# Shaping a minibinder against a bacterial glycosyltransferase

The target is a glycosyltransferase from Enterobacterales, possibly a single domain of it. The site combines a helical surface, neighbouring strands and a lysine-rich loop. The binder, a 63-residue miniprotein, lays its first helix across this site and pairs its third strand with a target strand.

Target sequence: MKVLYIITKADEIGGAQIHIRDLSSRLKEDGHDVVVIVGEHGALVDELIKRGVAYHIVPSLVREINPIKDLRAVIEISKLISILDPDIISLHSSKAGIIGRLAALRKKKPVIFTAHGWAFANEINKKYII

Starting binder: QFTLDEYLQVMYMAMEIVKQGKPNVFLGVRRDENGNLEFLYDDEDKVKSEEDEDYLYVEIDVQ

Predicted starting complex, target first:
Amino acid sequence: MKVLYIITKADEIGGAQIHIRDLSSRLKEDGHDVVVIVGEHGALVDELIKRGVAYHIVPSLVREINPIKDLRAVIEISKLISILDPDIISLHSSKAGIIGRLAALRKKKPVIFTAHGWAFANEINKKYII
Amino acid sequence: QFTLDEYLQVMYMAMEIVKQGKPNVFLGVRRDENGNLEFLYDDEDKVKSEEDEDYLYVEIDVQ
């Protein structure tokens, strides 16, 4: 399968960057195709290059809330989704995940959204209502 | 915390669900008493496991 990941920060290797680096390598070893959209060059992109994992830089995909850049990121990533034609779009509970969900609207592509523990707002709301 | 191998298992479960062509699926993931992954598939009772700090919530949705 062709898997698309989306992440903002690539200038250092933290928890999310380690996860994407290592999981993309394992998926590629198992015969899958992996492409990573990142907001910037940096240590993560260097690791992806070493591992032969394809990537695209979208500079408007930034960590801070910026309505102009955020709209540009949605539009640009939406175009990339059409060009790349992934089988699966893998997102996490982050700003990149929200931008990715908006960019994937009406693309008819499966979106996998992953959240840890009770941090997913819907789960928390259900708990407190009861 | 989930290990890399455990995240890989979750990804492969999600891939199999995608192949089934279902439009929207909710998947809860936790460890059982033996340390194996337990998948709580398409079950509203998965919200009853909110006390499990090692709980992974996965939504598979066709946009």

All structures and binding effects here are computed predictions, not measurements. Each mutant is compared with the parent, meaning the best design so far, which is initially the starting binder.

## The helix tip and the strand tail

Would swapping the parent for Y7->R/V62->L improve predicted binding? Binder Y7 rests on target H19 and hydrogen-bonds to H116, while binder V62, in the tail, touches target K108.

No, it is a setback. R7 only grazes target G15, I18, H19 and L23, although L62 reaches K108, K109 and P110. Binder L4 and A14 also lose packing. A flexible, charged arginine may be a poor substitute for the ring, but either edit could be responsible.

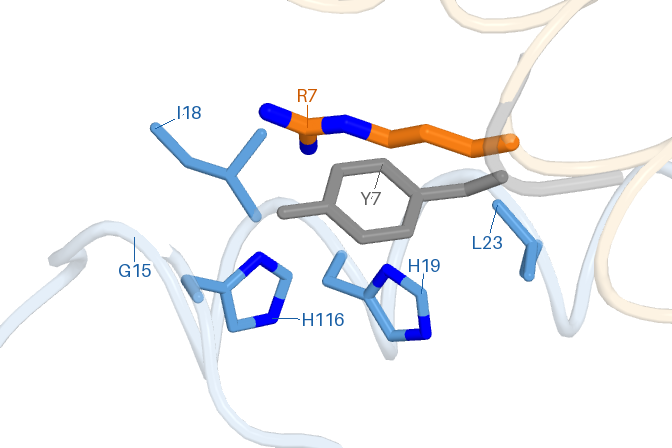
Y7->R near target H19, L23 and H116, with the old side chain gray, the new one orange and target residues blue. Each close-up shows one of several predicted models, with close polar atoms joined by dashes; the discussion ignores those that don't recur across predictions.

Is V25->E/I60->V predicted to bind better, worse or the same? Binder V25, in the first strand, has no lasting target contact, and binder I60, in the third, brushes target V111 and I112.

Worse. Both positions keep much the same contacts, but binder V62 leaves target K108, and binder Q63 loses its backbone hydrogen bond to target K109. The edits may unsettle the binder's sheet and shift its tail.

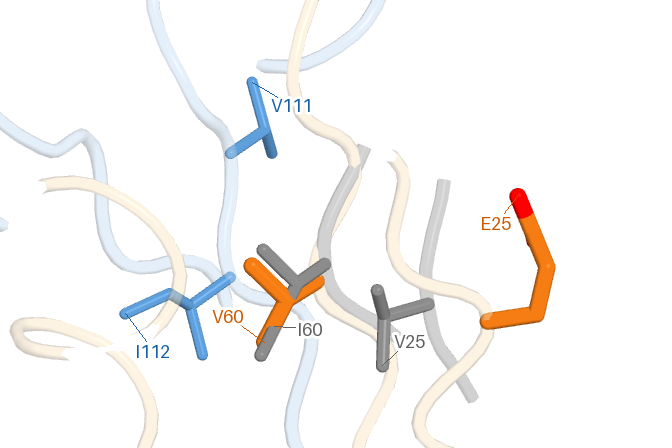
I60->V and V25->E, with target V111 and I112.

Is V62->L alone predicted to bind more weakly than the parent, or more strongly? This edit lengthens the tail residue lying against target K108.

More weakly, the prediction says. L62 rests on target P110 instead, so the compact valine may suit this loop better. Since leucine is costly by itself, the first mutant's loss cannot be pinned on R7.

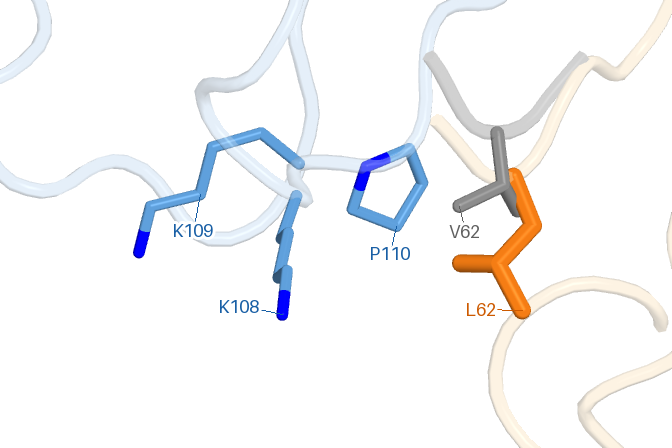
V62->L beside target K108, K109 and P110.

How would L4->I change the interaction? Binder L4, near the start of the helix, lies against target D22 and L23.

It is predicted to make little difference, and the parent stays. I4 keeps D22 but loses L23, suggesting that this end of the helix tolerates a differently shaped hydrophobic residue.

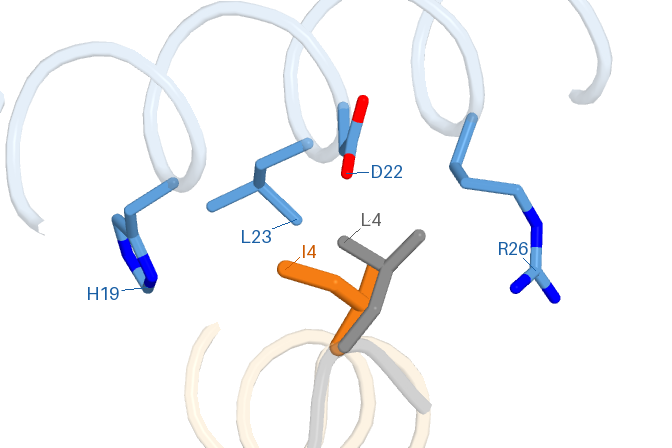
L4->I with target H19, D22, L23 and R26.

## The helix face and the paired strand

Would Y7->Q/L56->E be a stronger or a weaker candidate? Binder Y7 meets target H19 and H116, and binder L56, on the third strand, lies against target T114 and H116.

Much weaker, by prediction. The mutant cannot be placed reliably on the target, so there are no new contacts to read. Making both residues around H116 polar may remove too much packing, though their shares are unknown.

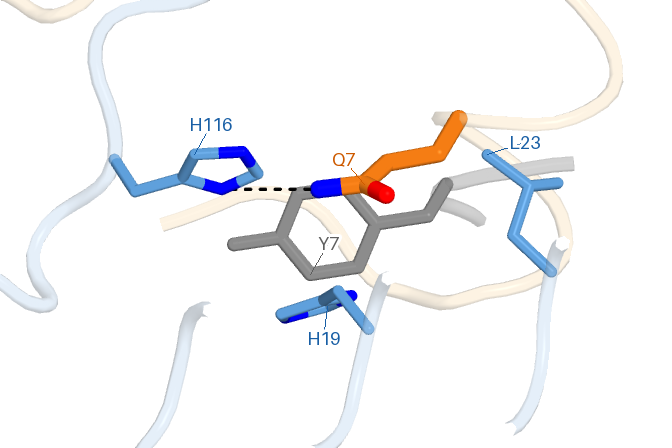
Y7->Q with target H19, L23 and H116.

Is it true that V18->Y/Y57->I would leave modelled binding unaffected? Binder V18, on the helix, sits against target I88 and P110, while binder Y57 forms a backbone hydrogen bond with target A115.

No, predicted binding drops sharply, again with no dependable bound arrangement. Tyrosine may be too bulky for the space at position 18, or isoleucine may disturb the strand. This mutant cannot tell us which.

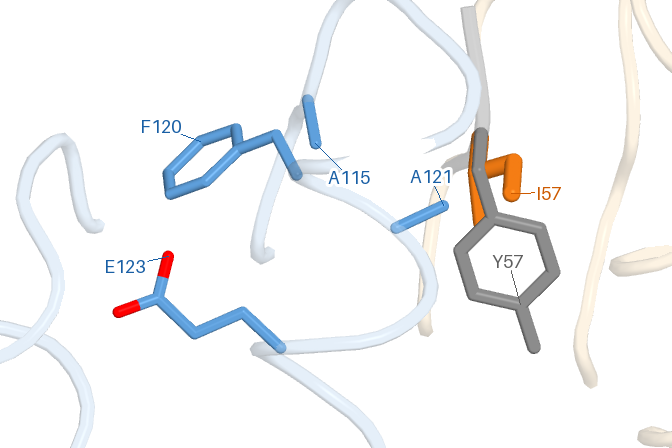
Y57->I with target A115, F120, A121 and E123.

Would replacing the parent with E59->N improve predicted binding? Binder E59, on the third strand, forms a salt bridge with target R101 and a backbone hydrogen bond with F113.

No, the model sees a step back. N59 keeps the backbone bond but loses the salt bridge, and binder L56 slips off target T114. Asparagine is shorter and neutral, so the missing charge pair is the likely cause.

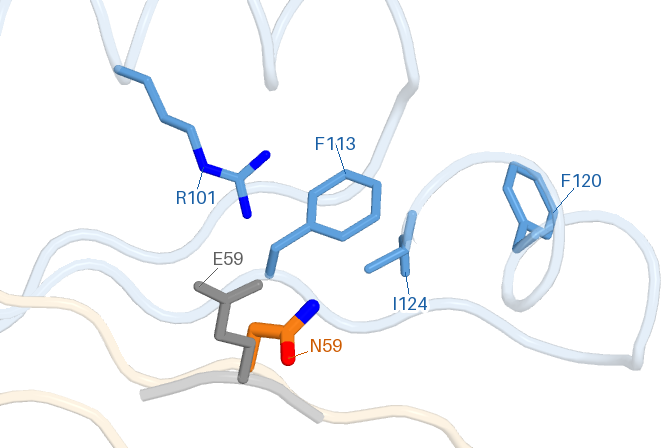
E59->N with target R101, F113, F120 and I124.

Is L8->R/V62->F better, worse or the same for predicted binding? Binder L8 nestles among target L23, R26 and L27, and binder V62 touches target K108.

Worse, in the model. R8 gains a salt bridge to target D30, but leaves L27 and brings its positive charge close to R26. F62 moves to target P110, as leucine did alone. Charge repulsion and the altered tail could both contribute.

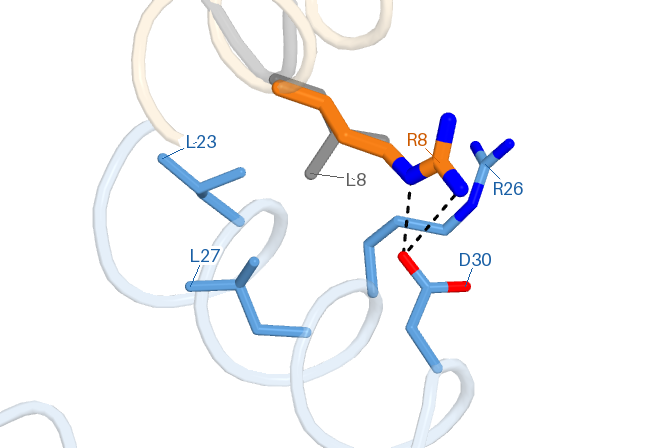
L8->R among target L23, R26, L27 and D30.

## The central contacts and the fold behind them

Would M11->Q/D61->F be expected to bind more weakly or more strongly? Binder M11, midway along the helix, touches target Y5, while binder D61, on the third strand, holds target V111 through a backbone hydrogen bond.

More strongly, according to the prediction, and this mutant becomes the parent. Q11 hydrogen-bonds to target Y5 and S90 and rests on L27. F61 keeps the backbone bond and lays its ring against target R101 and V111. The amide plausibly satisfies hydroxyl groups that methionine served poorly, while the ring covers nonpolar surface that aspartate left unused. Neither edit can take sole credit.

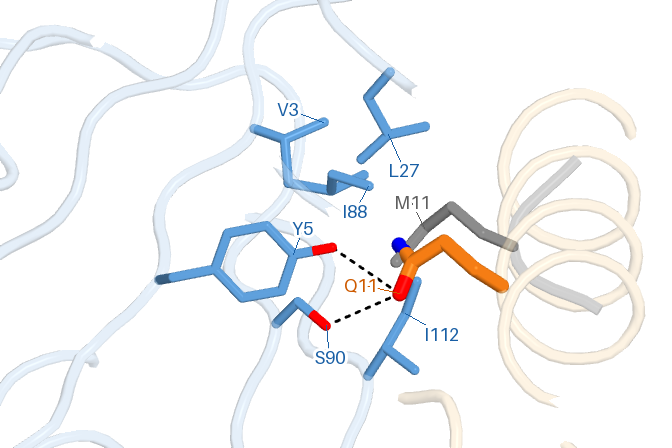
M11->Q among target V3, Y5, L27, I88, S90 and I112.

How would V25->Y/L56->W change the interaction? Binder V25 makes no persistent contact with the target, and binder L56 covers target T114 and H116.

It would weaken the predicted interaction. W56 keeps both partners and adds target A115, while Y25 remains out of contact. The contacts do not explain the loss, though either large ring might strain the binder's fold.

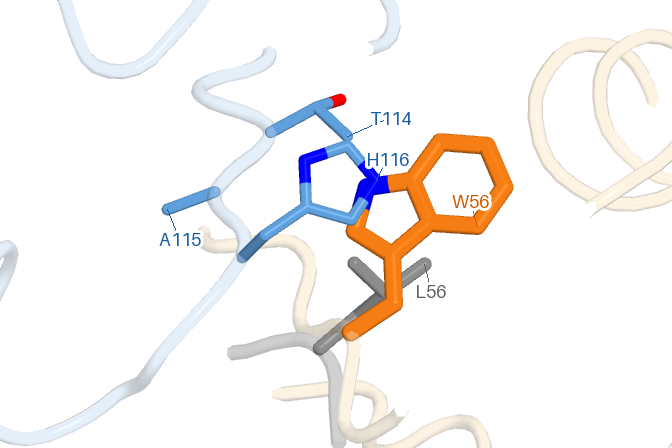
L56->W beside target T114, A115 and H116.

Would Y55->F be a stronger or a weaker candidate? Binder Y55, in the loop before the third strand, makes a backbone hydrogen bond with target G117.

Neither: it is modelled as about equivalent, and the parent is kept. F55 preserves the bond and leans on G117, so the tyrosine's hydroxyl appears dispensable.

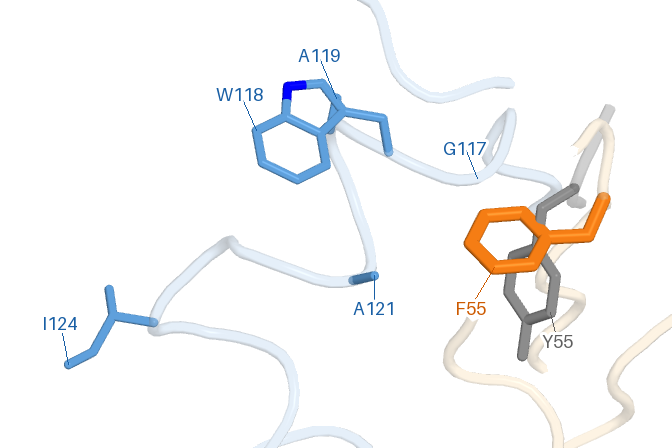
Y55->F with target G117, W118, A119, A121 and I124.

Is it true that E38->I/F39->G would leave computed binding unaffected? Both residues sit in the binder's second strand, without sustained target contact.

No, binding is predicted to fall. Neither new residue engages the target, but binder Q11 loses target L27 and binder Y57 loses packing on target A115. Glycine removes a large side chain and favors strands poorly, so it may loosen the fold supporting the interface.

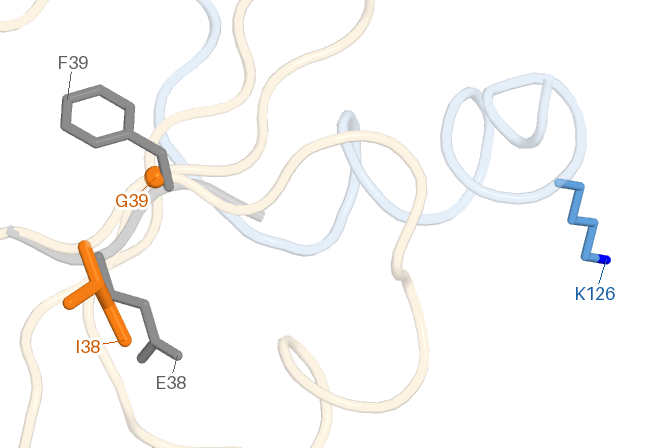
E38->I and F39->G, with target K126.

Would trading the parent for K46->M improve modelled binding? Binder K46 lies in a loop and has no regular partner on the target.

Yes, an improvement is predicted, and this mutant is the new parent. M46 has no regular partner either, and binder Y57 loses packing on target A115, so contacts do not account for the gain. An indirect effect on the binder's loop is possible.

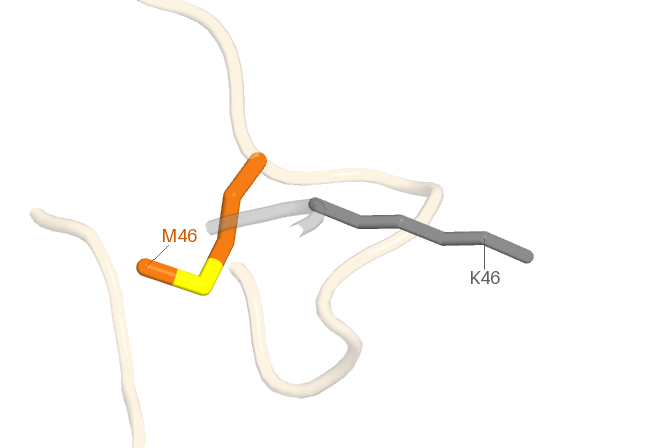
K46->M with the old binder overlaid on the new pose and no target residue near enough to draw.

## The third strand and its helical neighbours

Is K48->E/L56->F better, worse or the same for predicted binding? Binder K48 is a loop residue without stable target contact, while binder L56 sits on target T114 and H116.

Worse, as computed. E48 finds no partner, and F56 keeps the same ones as leucine. Binder Y7 gains packing on target H116 but loses L23. The larger residue at 56 may nudge Y7 aside, although the charge reversal could also matter.

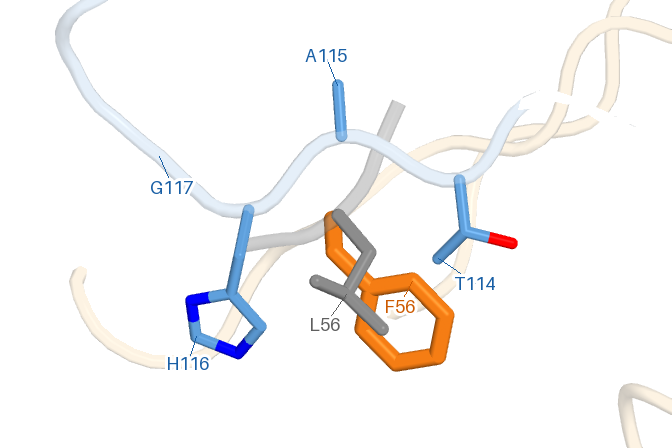
L56->F with target T114, A115, H116 and G117.

Is Y12->R/L56->F predicted to bind more weakly or more strongly? Binder Y12, on the helix, lies over target L27 and D30 and hydrogen-bonds to D30. Binder L56 touches target T114 and H116.

Far more weakly, the model suggests. R12 forms a salt bridge with D30 but gives up the ring's packing, and F56 behaves much as before. The previous mutant also carries F56 and loses less, which points toward position 12. A charge pair apparently cannot replace the tyrosine's combination of packing and hydrogen bonding.

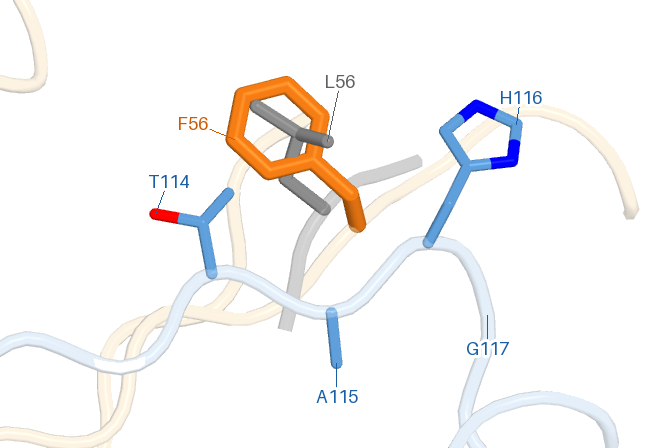
L56->F beside target T114, A115, H116 and G117.

How would V18->Q/F61->A change the interaction? Binder V18 fits among target I88, P110 and I112, and binder F61 covers target R101 and V111.

It is expected to weaken it greatly. Q18 loses I112, A61 retains only the backbone bond to V111, and binder L4, Y7 and Q11 all lose some packing. A polar group on a hydrophobic patch and a missing ring are both plausible causes.

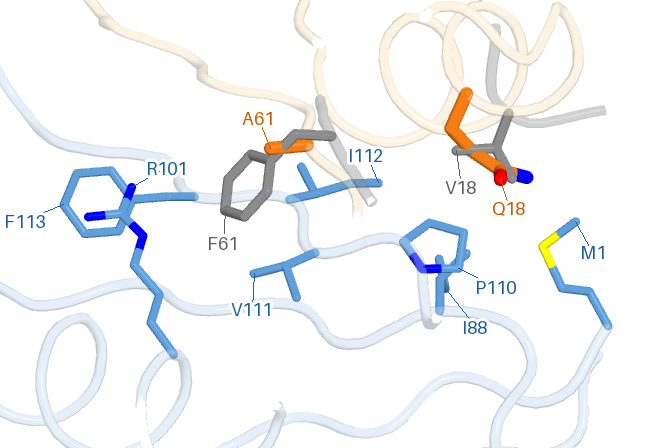
V18->Q and F61->A with target I88, R101, P110, V111 and I112.

Would Q63->W be a stronger or a weaker candidate? In the current parent, the binder's terminal Q63 hydrogen-bonds to the backbone of target R101, touches L105 and makes backbone bonds with R106, K107 and K108.

A much weaker one, in the prediction. W63 lies against target L105, K108 and K109 and bonds to the backbone of K109, but the earlier hydrogen bonds vanish. Binder F61 and V62 also lose packing. The bulky ring probably displaces the tail, spreading the cost to its neighbours.

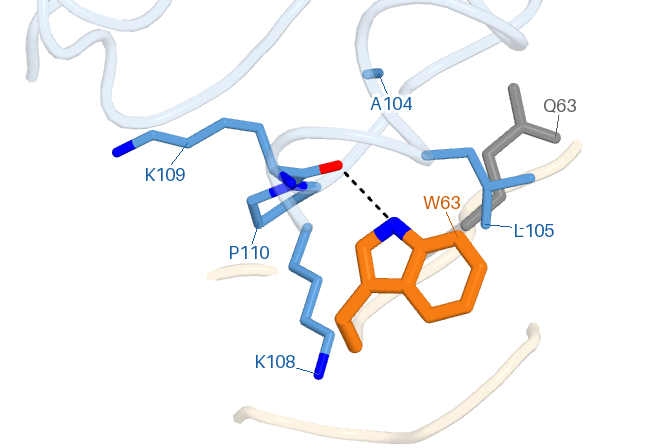
Q63->W near target L105, K108, K109 and P110, with the old binder overlaid on the new pose.

Is it true that Y7->Q/L56->F would leave modelled binding unaffected? Binder Y7 now spans target G15, A16, H19 and L23 and hydrogen-bonds to H116, while binder L56 rests on target T114 and H116.

No, predicted binding falls steeply. Q7 hydrogen-bonds to target H19 and touches W118, but loses the tyrosine's other partners. F56 shifts from T114 toward target G117 and W118. The drop exceeds that of K48->E/L56->F, suggesting that glutamine cannot fill the ring's place.

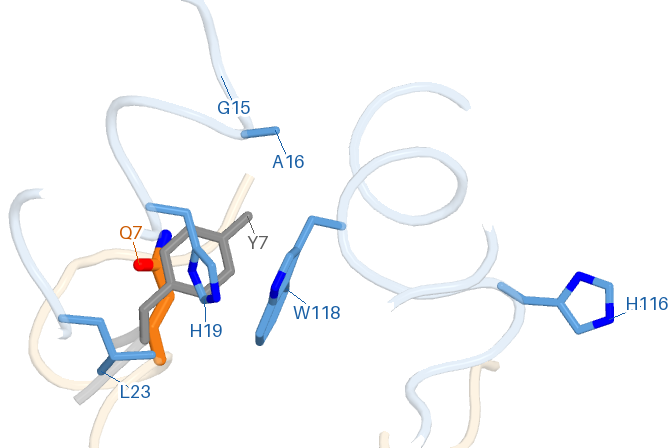
Y7->Q with target G15, A16, H19, L23, H116 and W118.

## The whole interface

The best design carries M11->Q/K46->M/D61->F. It is predicted to bind far better than the starting binder, with a confidently modelled interface.

Final binder: QFTLDEYLQVQYMAMEIVKQGKPNVFLGVRRDENGNLEFLYDDEDMVKSEEDEDYLYVEIFVQ

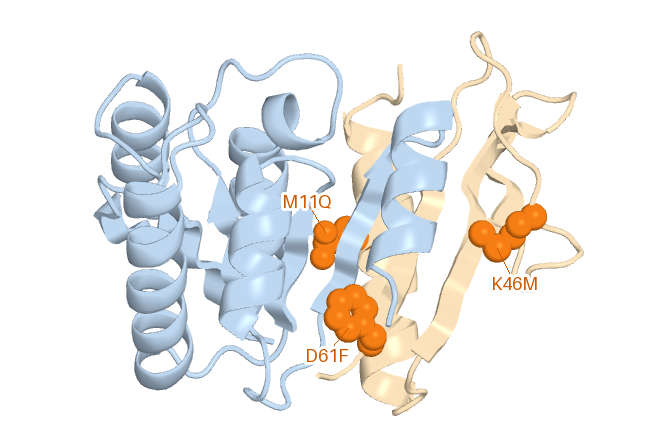
The final complex, with the target pale blue, the binder pale orange and the changed side chains as orange spheres.

Along the binder's helix, the predictions favor tyrosine at 7, between target H19 and H116, and at 12, over target L27 and D30. They also favor leucine at 8, glutamine at 11 to reach target Y5 and S90, and a small hydrophobic residue at 18. Position 4 accepts leucine or isoleucine.

Along the paired strand and tail, they favor leucine at 56, glutamate at 59 for target R101, phenylalanine at 61, compact valine at 62 and glutamine at 63. Position 55 accepts tyrosine or phenylalanine, and methionine at 46 helps for reasons that remain unclear.

The evidence is firmest for 46, 59, 62 and 63, where single edits change the outcome. The other preferences come from paired edits. Overall, the predictions argue against enlarging 56, 62 or 63, replacing the helix's contact residues with arginine, and assuming that residues away from the target are free to change.